# Side-chain replacements in a minibinder against a putative DNA gyrase inhibitory protein

A helical tryptophan, flanked by a phenylalanine and a valine, marks the binding site on the target, a putative DNA gyrase inhibitory protein from Bacillota. Around it lie tyrosines, loops and a cluster of glutamates.

Target sequence: MELQFELLADQQLAYMRRIGAYGEENYELMDKFKNWAGKNQLLNEDAIIYGIARDNPQITAPENCRYDVGIVVGADFKVNELEIERIEGGRYLIFKIEHTAAAVQEFWNGVFRILQEKNQIFDENRLILERYAVKLVEKGYCEFCVPIK

Starting binder, 93 residues: MKEKTAEEAIEEVDKKVDEMKEEVLKELKKLKKEGKLSKEKFKKIARKFAKKRAKIYSDLGKKKIEFSSIQKNILWYKIVGSSYIYPDLEEKL

Folding the sequences together gives this model.
Amino acid sequence: MELQFELLADQQLAYMRRIGAYGEENYELMDKFKNWAGKNQLLNEDAIIYGIARDNPQITAPENCRYDVGIVVGADFKVNELEIERIEGGRYLIFKIEHTAAAVQEFWNGVFRILQEKNQIFDENRLILERYAVKLVEKGYCEFCVPIK
Amino acid sequence: MKEKTAEEAIEEVDKKVDEMKEEVLKELKKLKKEGKLSKEKFKKIARKFAKKRAKIYSDLGKKKIEFSSIQKNILWYKIVGSSYIYPDLEEKL
């Protein structure tokens, strides 16, 4: 696990959305999106895909929870199959991890302890982002972008 | 009799969830060894466990325990982690 501070610019995300209890279906959407993006020749070496759990299931009923999978696009991008939304920029602590389910579990188990150890304050007004840069995924890595104040 | 802290309650549930995962993995390995684990059956078992896991963490968050803001965020993202059950079990087979 490798940590880096990053100031993200606002980014434009073209995405597909699933509504329902968080679970296996979120993983299925990620696979569906990657396949679609590959067939539409959007997965060049500079491509970045995000996975975003939009809702807190402690507050939002499970059947209403939104999970988005999308690709970073330019301002002029339009495709009928995708919705467009802005990812809010700002200060993030980036967790670069192995692209395995075990490493992802380790990240979730430790993320808030690590923020505390690094004297960082979680920004509750923004979301933790799953970031899949093609260049990193090809090397066996993925990232979690944790918003900090 | 000592009242559980939020930290102790989360740790206890984490351990229970880990034990449940070990039992599920044991079942999957047995079915695979017997030639009875189709992709559809794996998916059904993984989905059932993922739903159960999410419910356990959700129920924990509803208890009358004083959770800090950080601990509430931990519970939120423990539930999100249920979306990784399928690939997690797949990696361990």
């Amino acid at each position: 696990m490798e940590l880096q501070f990053e100031l993200l610019a606002d980014q434009q995300l073209a995405y597909m959305r699933r509504i329902g209890a968080y679970g296996e279906e979120n993983y299925e959407l990620m696979d569906k999106f990657k396949n679609w993006a590959g067939k539409n020749q959007l997965l060049n070496e500079d491509a970045i895909i995000y996975g975003i759990a939009r809702d807190n299931p402690q507050i939002t009923a499970p059947e209403n929870c939104r999970y988005d999978v999308g690709i970073v696009v330019g301002a002029d991008f339009k495709v009928n199959e995708l919705e467009i939304e802005r990812i809010e920029g700002g200060r993030y602590l980036i967790f670069k991890i192995e692209h395995t389910a075990a490493a992802v579990q380790e990240f979730w188990n430790g993320v808030f302890r690590i923020l505390q150890e690094k004297n960082q304050i979680f920004d509750e007004n923004r979301l933790i982002l799953e970031r899949y840069a093609v260049k990193l995924v090809e090397k066996g890595y993925c990232e979690f972008c944790v918003p900090i104040k | 009799m000592k009242e559980k802290t939020a930290e102790e309650a989360i740790e206890e549930v984490d351990k229970k969830v880990d034990e449940m995962k070990e039992e599920v993995l044991k079942e999957l390995k047995k079915l695979k060894k017997e030639g009875k684990l189709s992709k559809e059956k794996f998916k059904k078992i993984a989905r059932k466990f993922a739903k159960k896991r999410a419910k356990i963490y959700s129920d924990l968050g509803k208890k009358k325990i004083e959770f800090s803001s950080i601990q509430k965020n931990i519970l939120w993202y423990k539930i999100v982690g249920s979306s990784y059950i399928y690939p997690d079990l797949e990696e361990k087979l």

All structures were modelled, and every gain, loss or tie in binding was computed rather than measured.

The binder's third helix made most of the starting contacts, with its Tyr77 against target Trp108 and Phe112. Its second helix reached target Glu24, Glu25 and Glu28. Each candidate carried replacements in the binder and was compared with the reference, the best design up to that point.

## 1. Positions 43, 47, 87 and 88

Lys43 to His, Arg47 to Trp, Pro87 to Leu and Asp88 to Met together left predicted binding about unchanged. Salt bridges to target Glu28 and Glu25 gave way to a hydrogen bond from His43 to Glu24 and packing of Trp47 on Gly23 and Glu24. Leu87 and Met88 kept their predecessors' partners, target Tyr27 and Ala101. The starting design remained the reference.

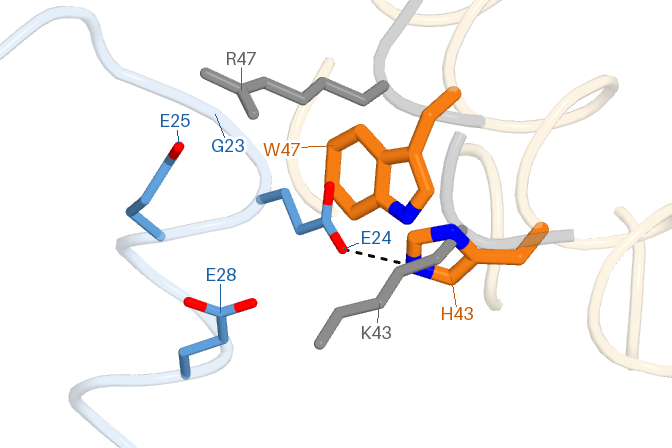
Arg47 to Trp and Lys43 to His (old side chains gray, new ones orange) near target Gly23, Glu24, Glu25 and Glu28 (blue). The close-ups each come from a single predicted structure, whose polar contacts are dashed; the discussion ignores those that don't recur across predictions.

## 2. Position 88

Asp88 to Pro gave a poorer predicted binder and was dropped. Contact with target Ala101 persisted and binder Tyr84 gained Tyr27, but binder Glu91 left Thr100. Proline lacks a backbone amide hydrogen and may have disturbed the third helix.

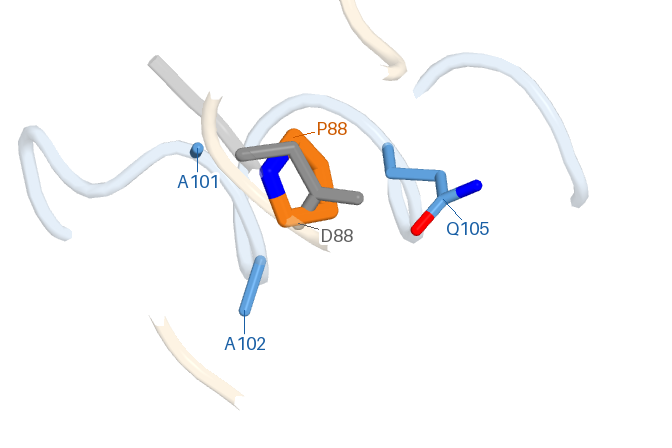
Asp88 to Pro beside target Ala101, Ala102 and Gln105.

## 3. Position 47

Arg47 to Glu made no appreciable difference to predicted binding and was not kept. It exchanged the salt bridge to target Glu25 for a like charge near Glu24 and Glu25, while binder Asn73 gained a hydrogen bond to Glu124. That salt bridge apparently contributed little.

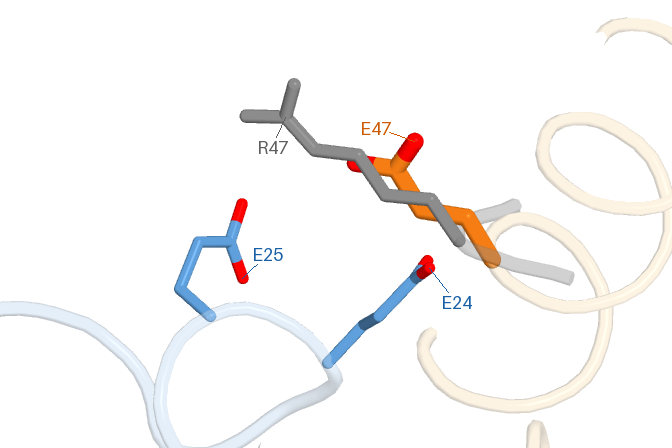
Arg47 to Glu beside target Glu24 and Glu25.

## 4. Positions 47 and 79

With Arg47 to Lys and Ile79 to Val, predicted binding held level. Lysine preserved the bridge to target Glu25, and the smaller valine kept Pro57 while trading Gln58 for Tyr22. Neither conservative replacement was retained.

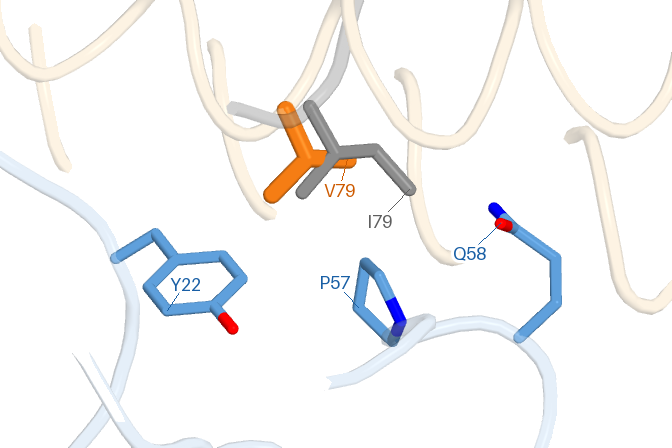
Ile79 to Val beside target Tyr22, Pro57 and Gln58.

## 5. Position 47

Arg47 to Lys alone was neutral in the prediction. Still positive, the side chain bridged to target Glu25 and added contact with Glu24. The position seemed tolerant of either charge, and arginine stayed.

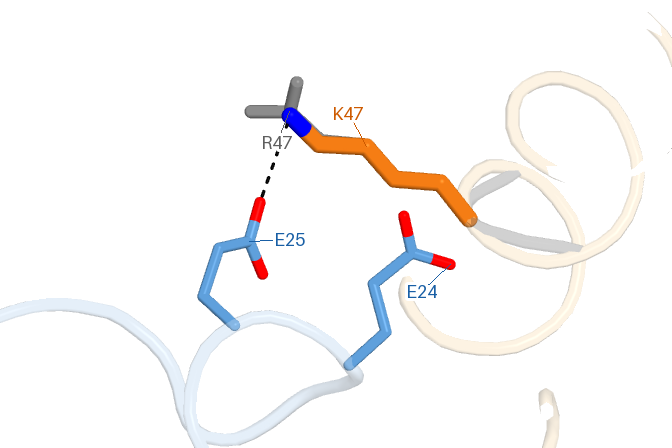
Arg47 to Lys beside target Glu24 and Glu25.

## 6. Position 73

Asn73 to Tyr produced a comparable predicted binder. The ring kept target Phe122 and exchanged Phe112 for Ile128, while binder Ile70 gained Leu115 and Phe122. The added hydrophobic packing brought no evident benefit, and the reference stood.

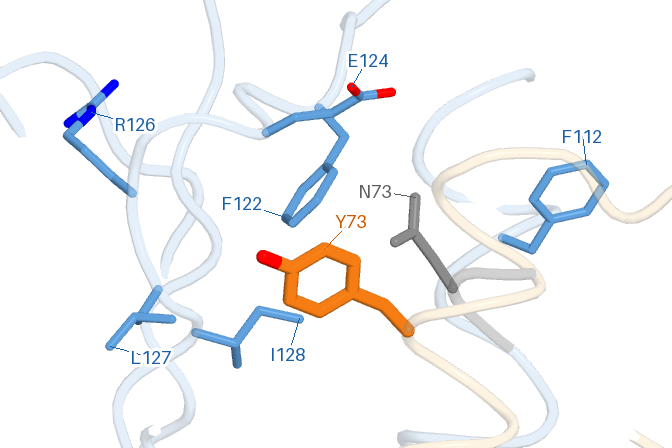
Asn73 to Tyr among target Phe112, Phe122, Glu124, Leu127 and Ile128.

## 7. Positions 58, 74, 86 and 91

Ser58 to Thr, Ile74 to Phe, Tyr86 to Lys and Glu91 to His were jointly predicted to impair binding and were discarded. Phe74 added target Asn109 to its Phe112 contact, and Thr58, like serine, only grazed Gln58. Lys86 lost most of the contact with target Glu24, and His91 gave up both the packing on Thr100 and Ala101 and the hydrogen bond to the Ala101 backbone. No single replacement could be blamed.

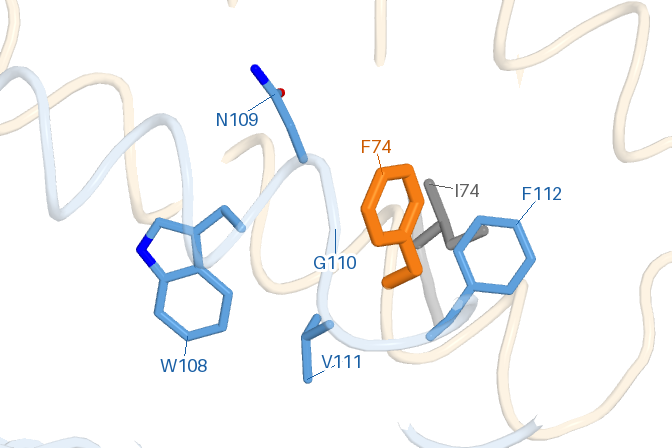
Ile74 to Phe beside target Trp108, Asn109 and Phe112.

## 8. Position 83

Ser83 to Pro was a predicted loss and was set aside. Serine had rested on target Gly23 and Asn26, whereas the candidate could not be placed reliably on the target. Proline plausibly distorted the helix within the interface.

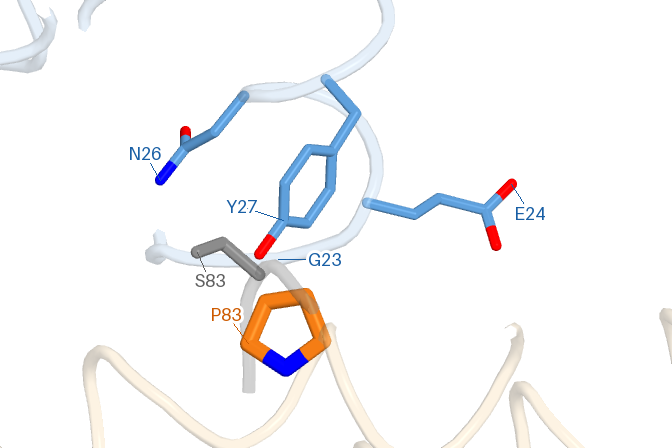
Ser83 to Pro near target Gly23, Glu24, Asn26 and Tyr27.

## 9. Position 83

Ser83 to Asn was predicted to improve binding. Where serine had only packed, the longer amide hydrogen-bonded to target Asn26 and the Gly23 backbone, suggesting a good match to these polar groups. The backbone of binder Lys72 also gained a hydrogen bond to target Gln58. This candidate became the reference.

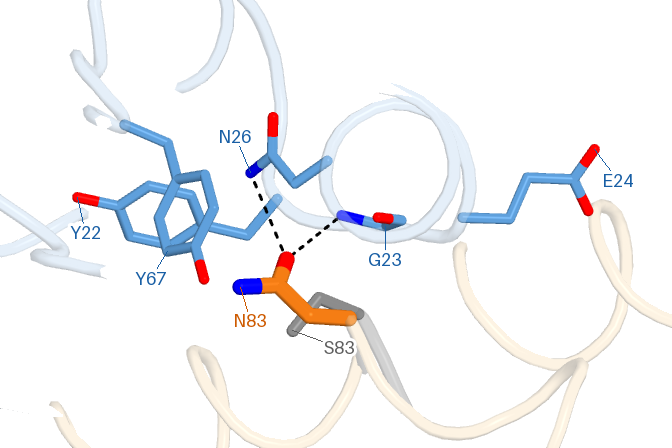
Ser83 to Asn among target Tyr22, Gly23, Glu24, Asn26 and Tyr67.

## 10. Position 91

Glu91 to Asp had little effect on predicted binding and was not adopted. The shorter acid lost the hydrogen bonds to the backbone of target Ala101 and Ala102 and scarcely reached Ala101, while binder Ser82 gained Tyr22. Those bonds therefore appeared dispensable.

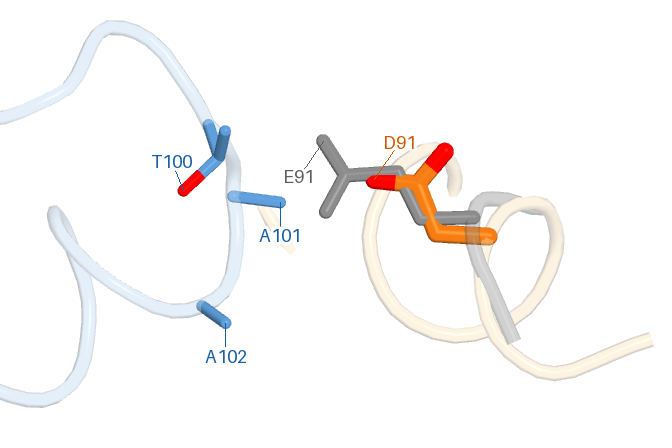
Glu91 to Asp beside target Thr100, Ala101 and Ala102.

## 11. Position 92

Lys92 to Pro caused a large predicted loss and was rejected. Lysine had only brushed target Ala102, yet the candidate had no dependable bound arrangement. So marginal a contact did not explain the result, although proline may have disrupted the end of the helix.

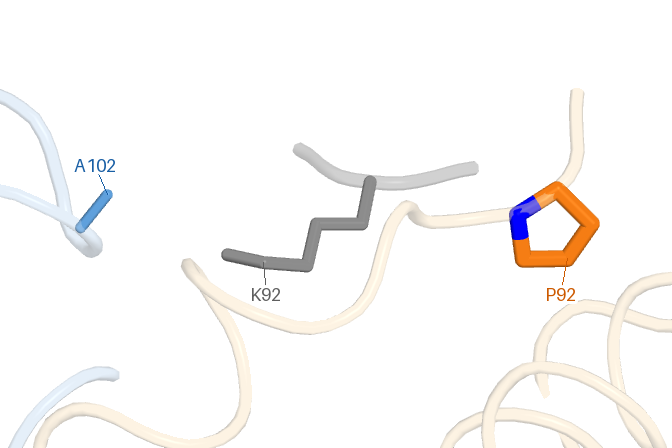
Lys92 to Pro near target Ala102, with the candidate laid onto the earlier design's pose.

## 12. Position 83

Asn83 to Tyr yielded a much poorer predicted binder. Tyrosine touched target Tyr22, Gly23, Asn26 and Tyr27 and hydrogen-bonded to Tyr27 and Glu130, but forfeited asparagine's bonds. Binder Lys43, Lys72 and Val80 also lost their links to target Glu28, Gln58 and Trp108, respectively. The ring was probably too bulky and shifted the binder, so asparagine stayed.

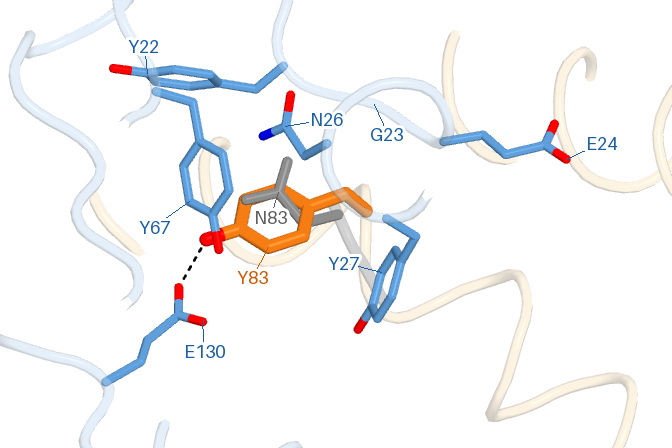
Asn83 to Tyr among target Tyr22, Gly23, Asn26, Tyr27 and Glu130.

## 13. Position 51

Lys51 to Arg brought a predicted gain and was carried forward. Lysine, on the second helix, had made no persistent target contact. Arginine formed a salt bridge with target Glu25 and a hydrogen bond to the Tyr22 backbone. Its broad guanidinium group apparently engaged both well enough to outweigh the like charge of nearby target Arg18.

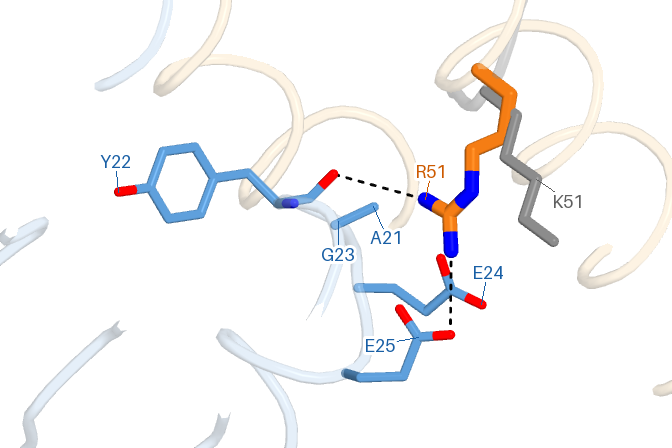
Lys51 to Arg beside target Ala21, Tyr22, Gly23, Glu24 and Glu25.

## 14. Positions 51 and 85

Combining Arg51 to Tyr with Ile85 to Leu impaired predicted binding, and the reference was retained. Tyr51 held none of arginine's contacts, while Leu85, like isoleucine, only skimmed target Gln105. The bond from binder Lys72 to target Gln58 also disappeared. Losing arginine was the likelier cause, though this was not isolated.

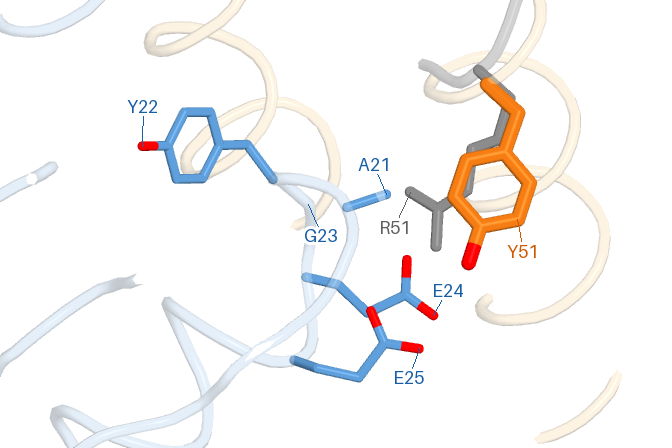
Arg51 to Tyr beside target Ala21, Tyr22, Gly23, Glu24 and Glu25.

## 15. Position 88

Asp88 to Tyr left predicted binding essentially level and was not taken up. The ring packed on target Ala101, Ala102 and Gln105, which aspartate had hardly reached, and binder Lys21 hydrogen-bonded to Gln105. These additions may have been offset as binder Ser82 lost contact with target Tyr22, and binder Tyr84 with Tyr27 and Glu130.

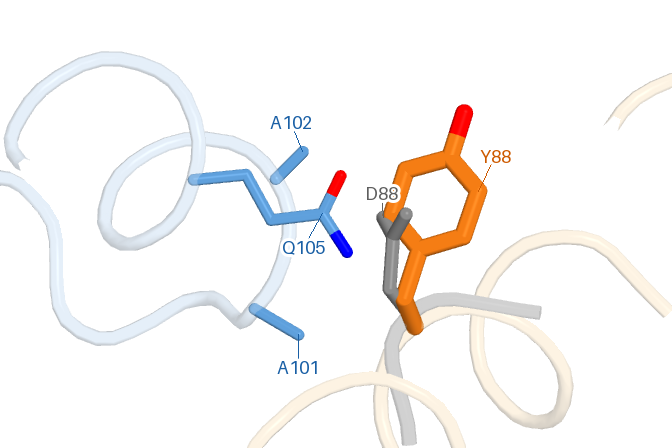
Asp88 to Tyr beside target Ala101, Ala102 and Gln105.

## 16. Positions 58 and 88

Ser58 to Leu with Asp88 to Tyr gave a better predicted binder, and both entered the reference. Tyr88 repeated its contacts from the previous candidate, while Leu58 packed on target Gln58, where serine had made no lasting contact. Because Tyr88 alone was neutral, the gain pointed to leucine's longer nonpolar side chain, at least alongside Tyr88.

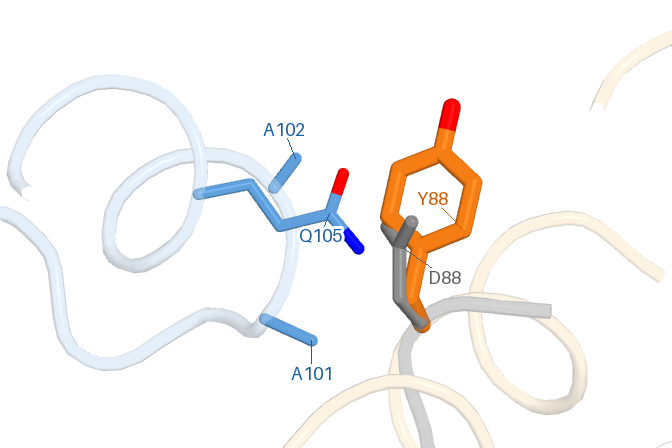
Asp88 to Tyr, made together with Ser58 to Leu, beside target Ala101, Ala102 and Gln105.

## 17. Positions 43, 76, 79 and 84

Lys43 to Ile, Trp76 to Phe, Ile79 to Gln and Tyr84 to Phe together produced a predicted gain and defined a new reference. Phe76 lost tryptophan's hydrogen bond to the target Asp55 backbone but kept its packing and added Tyr22 and Ala53. Phe84 gave up a hydrogen bond to target Glu130 and packed on Val104, Trp108 and Glu130. Ile43 lost the Glu28 salt bridge, Gln79 stayed on target Pro57, and binder Leu58 reached Pro62. Better nonpolar fit may have outweighed the lost polar bonds, but individual contributions were unresolved.

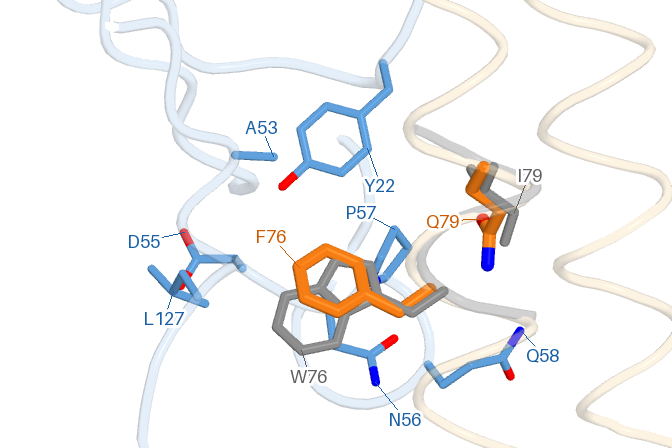
Trp76 to Phe and Ile79 to Gln among target Tyr22, Ala53, Asp55, Pro57, Gln58 and Leu127.

## 18. Position 76

Phe76 to Leu was predicted to impair binding and was not kept. Phenylalanine had contacted target Tyr22, Ala53, Asp55, Asn56, Pro57 and Leu127, of which leucine retained only Asn56. The smaller side chain presumably left this pocket underfilled.

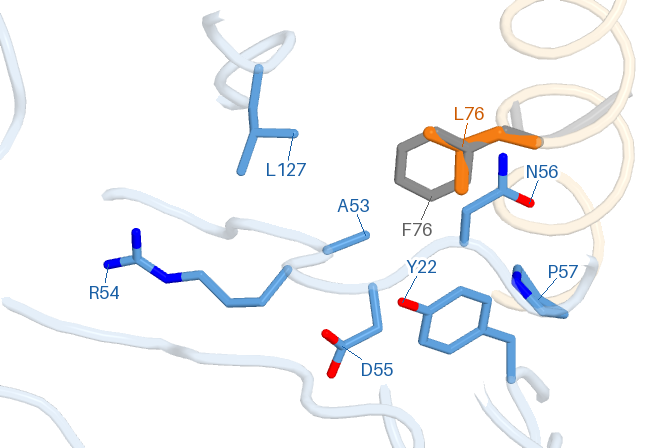
Phe76 to Leu among target Tyr22, Ala53, Asp55, Asn56, Pro57 and Leu127.

## The final design and what the predictions favor

Candidate 17 was best overall, a far better predicted binder than the start, with a confidently modelled interface. It carried Ile43, Arg51, Leu58, Phe76, Gln79, Asn83, Phe84 and Tyr88.

Final binder: MKEKTAEEAIEEVDKKVDEMKEEVLKELKKLKKEGKLSKEKFIKIARKFARKRAKIYLDLGKKKIEFSSIQKNILFYKQVGSNFIYPYLEEKL

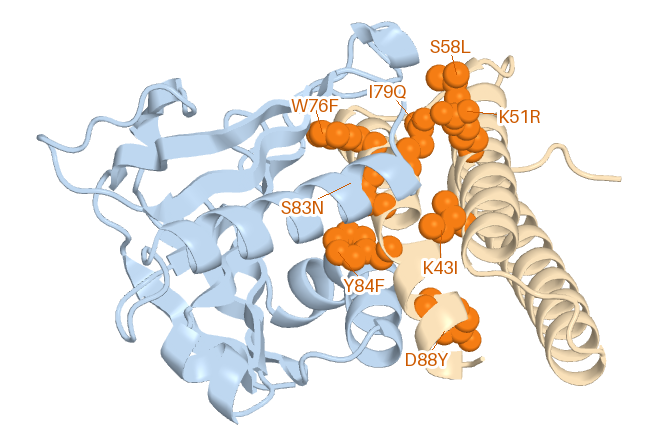
The final complex, with the target pale blue, the binder pale orange and side chains that differ from the start as orange spheres.

The predictions favored a helix with a hydrophobic face, in which binder Ile70, Ile74, Tyr77, Val80 and Phe84 covered the target surface around Trp108 and Phe112, although most of these were never varied. The clearest preferences were an aromatic ring at binder position 76 for the pocket by target Pro57, a compact amide at 83 for Gly23 and Asn26, arginine at 51 for Glu25 and the Tyr22 backbone, and leucine at 58 against Gln58.

Binder positions 47 and 73 were tolerant, and extra contacts alone did not ensure a predicted gain. The replacements to avoid were proline at 83, 88 or 92, a bulky ring at 83, and the smaller leucine at 76.